The binder covered a surface of a Streptomyces DUF6302 family protein where a largely hydrophobic helical patch adjoins a strand bearing arginines and a tryptophan, with loops on either side.

Target sequence: MTTPTCLGTPPITLRPAREAYDYDYYRVRLADPGLLDTAAAVRIFRAPLLAVPVGGLRRGGFMSFDMLALAVAARFLLAGRPGFPDLRVRWSPYRDTCHTVEWGAPSPEWWVDDATTGRFYGYSEAAISRHLRAYSP

Starting binder, a 69-residue minibinder: MSERERRVARLDELVDRAVAEARASGSPYPLDDAARRFREAVEADPDLQPTPDDMDASLLRLARELGYE

Here is the predicted structure of the unmutated complex.
Amino acid sequence: MTTPTCLGTPPITLRPAREAYDYDYYRVRLADPGLLDTAAAVRIFRAPLLAVPVGGLRRGGFMSFDMLALAVAARFLLAGRPGFPDLRVRWSPYRDTCHTVEWGAPSPEWWVDDATTGRFYGYSEAAISRHLRAYSP
Amino acid sequence: MSERERRVARLDELVDRAVAEARASGSPYPLDDAARRFREAVEADPDLQPTPDDMDASLLRLARELGYE
């Protein structure tokens, strides 16, 4: 199912994970970079961004979109792939926010601390510590 | 009819209305337009109170009705 949702939306396709602009971001921060072997890049026009599967310490994942048609399309593109269970769209009632495709375990609530959130998404303790130092003076 | 069944029936009615209005408007982004109309109708009904899963299911139905699936 490569382009069934192109009506009224930009082209969206799946590409090899290494094409994602944020591939190296995940590679150096995930506790288990081996998860990238089953990841995929979701490309909107010419902007491929990584969809990282659940596994090991990574209990869930998400991607955000500014159009619902893109979120729905991404949900369908990822459907059936290993590591993307329980795909769902969490969409905002407010018009200036992003829409989120989520998968895996329920996402942490907005009030949960950054370290707990980082562990939920399977980031290494080193990556979490670096993040906390940069954003929690 | 259970409270859950009544809620789902009402949500389905609002989906049908939003699809019809979006089609009539001729919007270049029919799913996003219908979804906005649906969301506004839900917000206008304080007794409805859909769960996030209800909203996800309604979105998929909007998408199917508008030919995205």

All structures and binding effects described here were computed, and none was measured. Each design introduced substitutions into the best binder so far and was compared with it.

## Design 1

Tyr29→Lys + Asp56→Glu altered a loop residue lying against target Met67 and a helix 3 residue that formed a salt bridge with target Arg75, touched Arg88 and hydrogen-bonded to the Val89 backbone. The predicted effect was strongly negative. Lys29 still touched Met67 and Glu56 kept the salt bridge, but the Val89 bond disappeared. Either substitution could have been responsible.

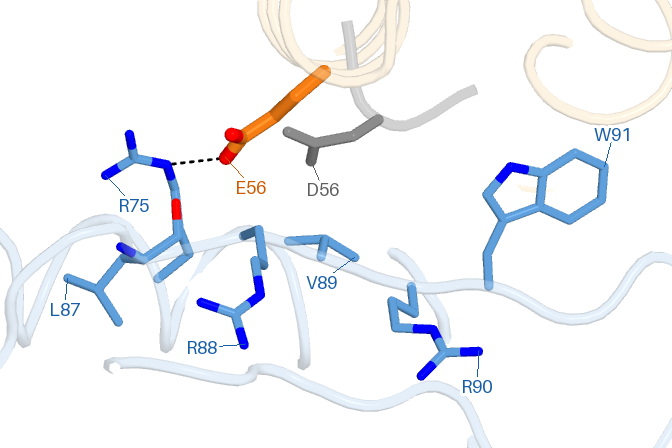
Asp56→Glu near target Arg75 and Arg88 to Trp91, with the old side chain gray, the new one orange and target residues blue. In every panel, a dashed line is a polar contact in that particular model; the text goes by what most predictions agree on, which may be fewer bonds.

## Design 2

Phe38→Ser + Asp56→Pro replaced a ring resting on target Trp91 and the acid paired with target Arg75. The design was far inferior by the score and could not be placed reliably on the target. Lost aromatic packing, lost charge or a proline distorting helix 3 might each explain this.

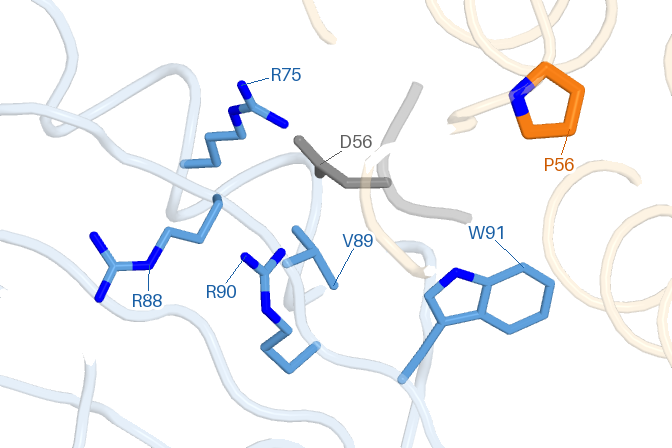
Asp56→Pro, laid onto the earlier design's pose, near target Arg75, Val89 and Arg90.

## Design 3

Arg39→Gln + Asp56→Glu revisited position 56 and changed an arginine that touched target Trp91 and Pro93 and hydrogen-bonded to the Ser92 backbone. The pair was predicted to boost binding and was carried forward. Gln39 preserved those contacts and added target Arg95, while Glu56 kept the aspartate's contacts and gained a salt bridge to target Arg90. Both plausibly suited this arginine-rich surface, and Glu56 alone now seemed an unlikely explanation for design 1.

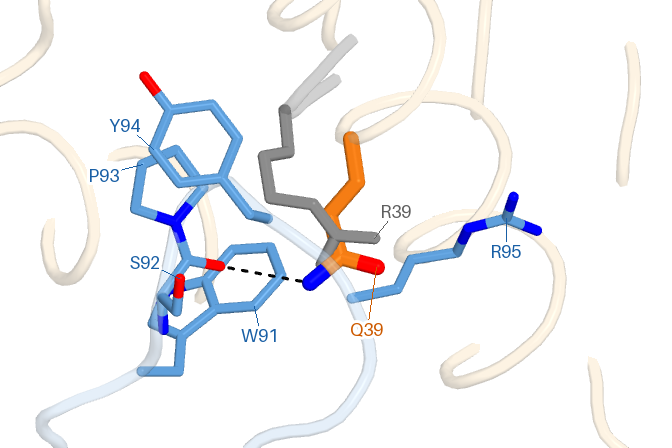
Arg39→Gln beside target Trp91 to Arg95.

## Design 4

Gln39→Arg + Glu43→Met removed the glutamine from the target's Trp91 to Arg95 stretch, along with a glutamate lacking steady contacts. This was computed to be highly unfavorable. Met43 reached target Pro93 and Tyr94, but Arg39 lay against Pro93 and Asp96, without the Trp91 and Ser92 contacts. The added nonpolar surface apparently did not compensate.

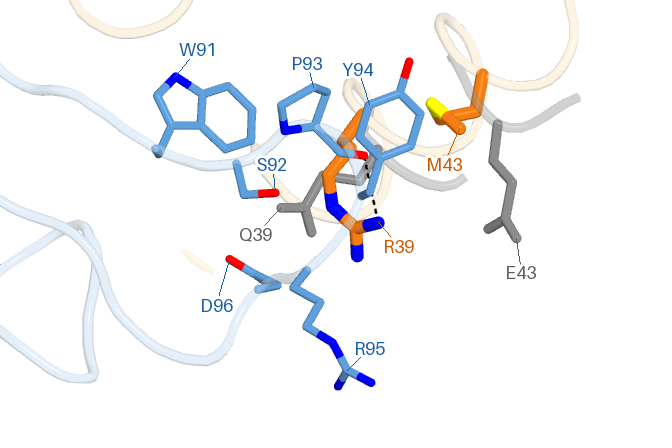
Gln39→Arg + Glu43→Met near target Trp91 to Asp96.

## Design 5

Arg36→Tyr changed a helix 2 residue that only grazed target Arg95. It was predicted to destabilize the complex greatly. Tyr36 settled against Arg95, but binder Gln39 lost its bond to target Ser92, suggesting that the ring disturbed a more valuable neighbor.

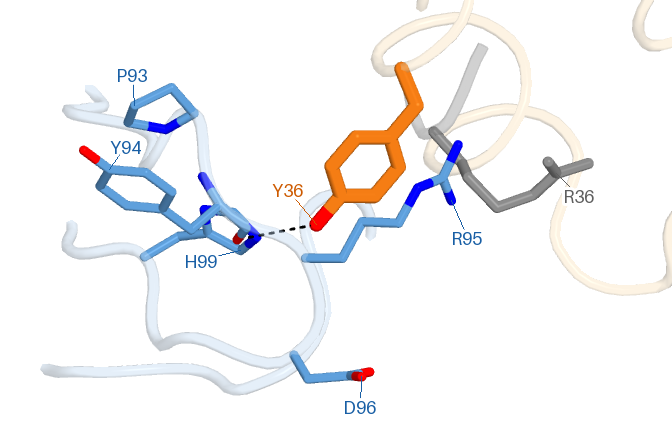
Arg36→Tyr near target Pro93 to Asp96 and His99.

## Design 6

Ala35→Met + Phe38→Met replaced two helix 2 residues that both touched target Trp91. The predicted effect was severely negative, and no dependable binding pose emerged. Crowding at position 35 or loss of the ring at 38 may have spoiled the fit around the tryptophan.

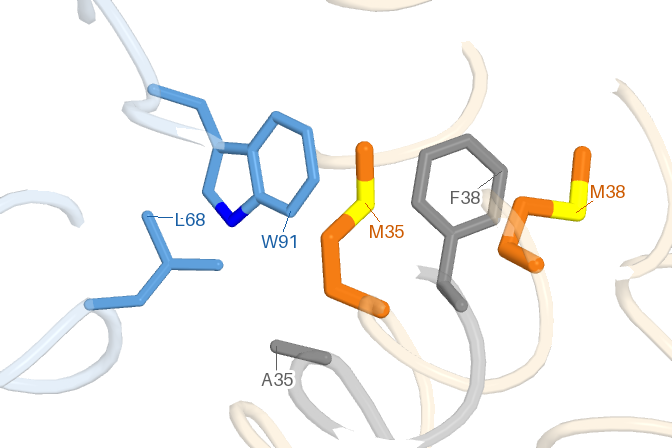
Ala35→Met + Phe38→Met with target Leu68 and Trp91.

## Design 7

Asp32→Glu lengthened an acid that touched target Met67 and Leu68 and hydrogen-bonded to the Leu68 and Ala69 backbone. The predicted effect was roughly neutral, and the substitution was not kept. The binder shifted, bringing Glu32 against target Pro11 and Ala73 and taking binder Ala35 off target Trp91. The longer side chain perhaps did not fit the original arrangement.

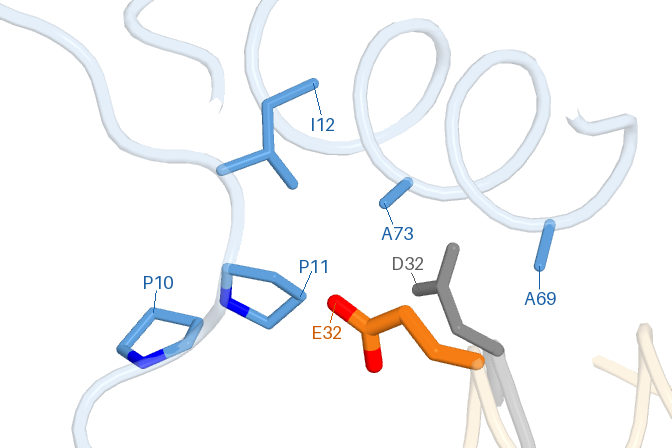
Asp32→Glu near target Pro11, Ala69 and Ala73, with the old binder laid onto the new pose.

## Design 8

Pro28→Asp + Leu62→Val altered residues that brushed target Leu7 and Gly8, and target Trp91, respectively. Binding was predicted to diminish sharply, and the pose became uncertain. Such faint contacts do not explain the result, although a looser loop or valine's poor helix propensity might.

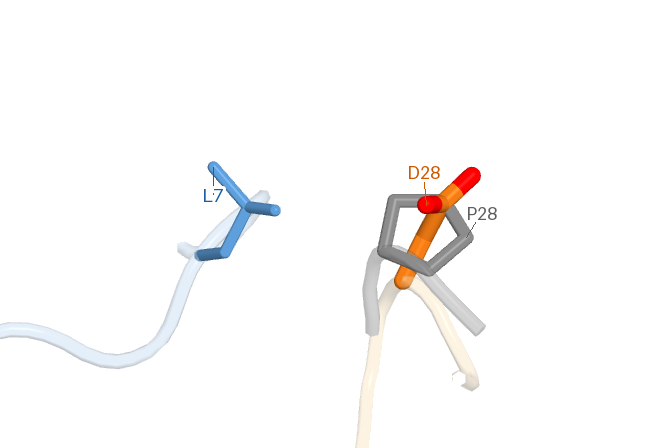
Pro28→Asp beside target Leu7.

## Design 9

Leu62→Met changed only the helix 3 leucine at the fringe of target Trp91. It was computed to be favorable, giving a new best design so far. Met62 made firm contact with the indole ring, probably because its unbranched side chain reached farther.

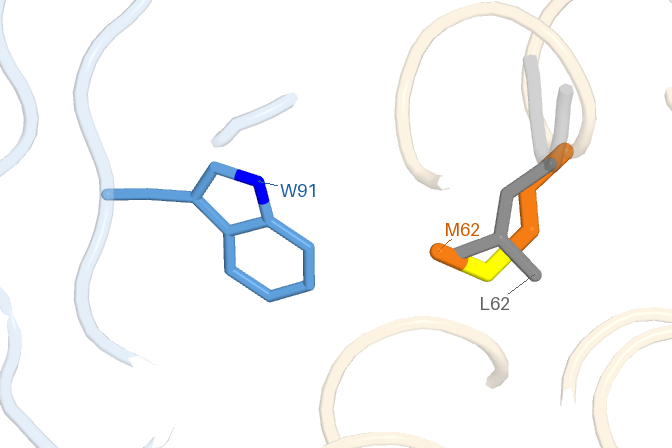
Leu62→Met beside target Trp91.

## Design 10

Glu56→Ser + Arg64→Ile replaced the acid bridging target Arg75 and Arg90 and an arginine with no consistent partner. The design was inferior by the score. Ser56 retained the bond to target Val89 and Ile64 met target Phe76, but both salt bridges were gone, a likely cost on this basic patch.

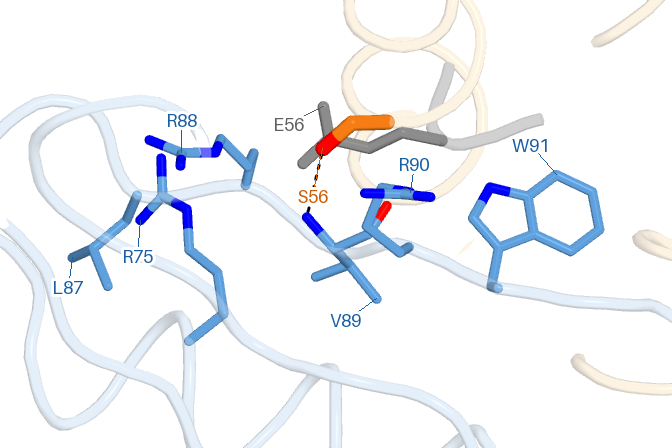
Glu56→Ser near target Arg75, Val89 and Arg90.

## Design 11

Gln39→Arg, now alone, replaced a residue that touched target Trp91 and Pro93 and hydrogen-bonded to the Ser92 and Tyr94 backbone. The predicted effect was negative. Arg39 kept only the Trp91 and Ser92 contacts. The shorter, neutral amide apparently fitted this loop better, supporting a role for Gln39 in design 3.

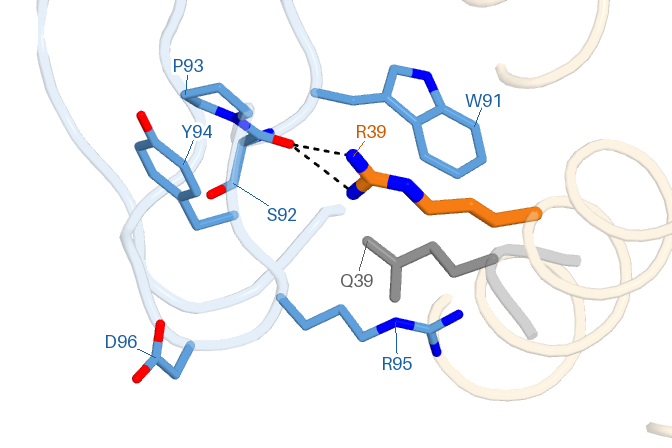
Gln39→Arg beside target Trp91 to Asp96.

## Design 12

Pro52→Leu + Gly67→Leu changed a proline lying against target Arg90 and a loop glycine that skimmed target Thr3. Together they were predicted to destabilize the complex substantially. Leu52 still touched Arg90 and Leu67 reached target Cys6 and Ala69, but binder Asp32 and Tyr68 lost their contacts with Ala69. The new loop leucine may have displaced them.

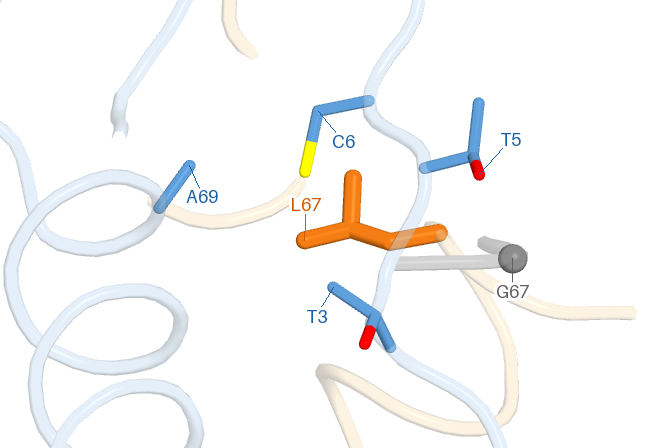
Gly67→Leu near target Thr3, Cys6 and Ala69.

## Design 13

Met55→Trp enlarged a residue that touched target Trp91 and Pro93 and used its backbone to hydrogen-bond to Trp91. The result was much inferior by the score. Trp55 kept these contacts, but binder Gln39 lost target Trp91 and Ser92 and bonded to the Pro93 backbone instead. The bulky ring probably crowded it aside.

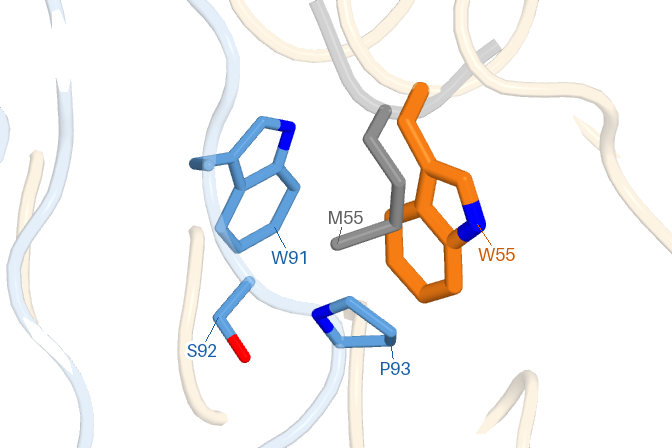
Met55→Trp beside target Trp91, Ser92 and Pro93.

## Design 14

Asp32→Glu + Ala35→Gly lengthened the acid bonded to the target Leu68 and Ala69 backbone and trimmed the alanine touching target Trp91. The combination was predicted to stabilize the complex and was retained. Unlike in design 7, Glu32 held all the aspartate's contacts, while Gly35 only brushed Leu68 and Trp91. Removing the methyl may have made room for the glutamate, though binder Met62 was also absent from that earlier design.

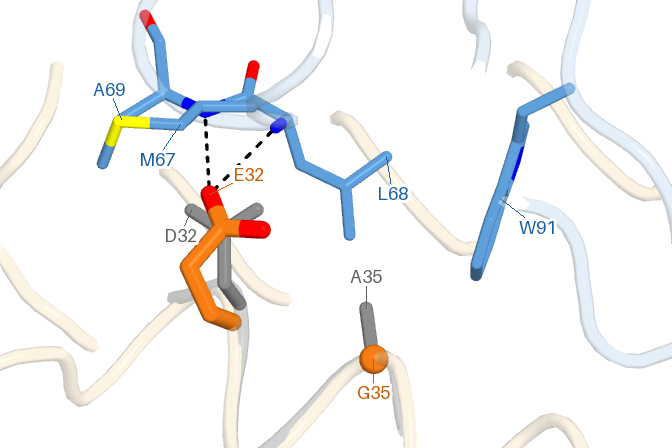
Asp32→Glu + Ala35→Gly near target Met67, Leu68, Ala69 and Trp91.

## Design 15

Pro52→Gln + Leu66→Val replaced the proline on target Arg90 and a leucine in marginal contact with target Pro4. A large drop in binding was predicted. Gln52 gained a hydrogen bond to the target Trp91 backbone and Val66 had no stable partner. The binder moved, and its residues 28 and 29 left target Gly8, possibly because either substitution unsettled helix 3.

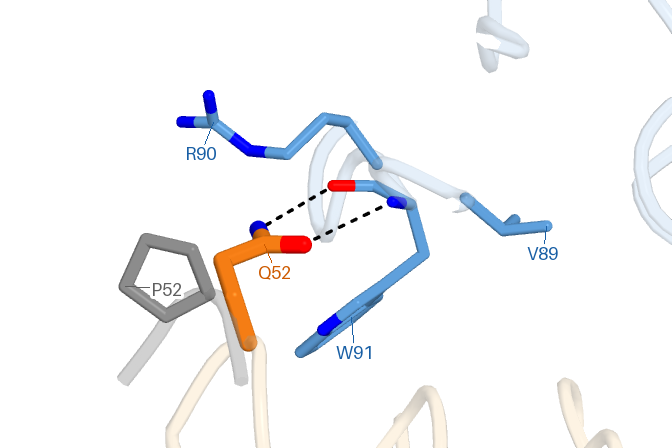
Pro52→Gln beside target Val89, Arg90 and Trp91.

## Design 16

Leu59→Ile reshaped a side chain nestled among target Leu68, Val72, Val89 and Trp91. The change was computed to be very unfavorable. Ile59 touched only Leu68 and Trp91, and binder Gln39 lost both its hydrogen bonds to the target backbone. Branching nearer the main chain apparently left the hollow incompletely filled.

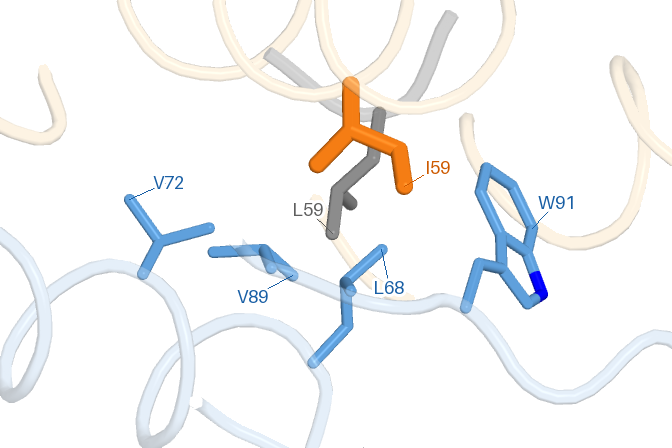
Leu59→Ile among target Leu68, Val72, Val89 and Trp91.

## What the predictions favor

Design 14 was the best overall, far superior to the start by the score, with a confidently predicted interface. It carried Asp32→Glu + Ala35→Gly + Arg39→Gln + Asp56→Glu + Leu62→Met.

Final binder: MSERERRVARLDELVDRAVAEARASGSPYPLEDAGRRFQEAVEADPDLQPTPDDMEASLLRMARELGYE

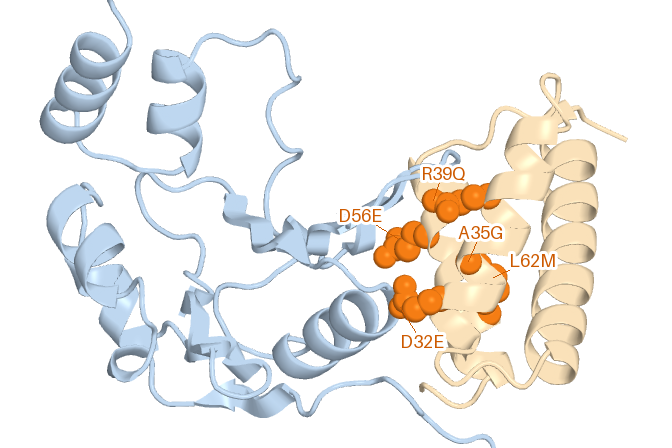
The whole final complex, with the target pale blue, the binder pale orange and side chains differing from the start shown as orange spheres.

The predictions favored a closely fitted nonpolar center, with binder Leu59 between the target's helix and strand, and binder Phe38, Met55 and Met62 around target Trp91. Polar anchors flanked it. Binder Glu32, accompanied by Gly35, bonded to the target Leu68 and Ala69 backbone, and neutral Gln39 bonded to the Ser92 and Tyr94 backbone. Acids at binder positions 53 and 56 paired with target Arg90.

The substitutions most clearly to avoid were isoleucine at binder position 59, arginine at 39, tyrosine at 36 and tryptophan at 55, each of which cost position 39 at least one hydrogen bond in the models. Binder Pro28, Tyr29, Phe38, Pro52 and Gly67 also seemed worth keeping, although they were changed only in pairs. Overall, the predictions favored modest adjustments of reach that preserved bonds to the target backbone over added bulk.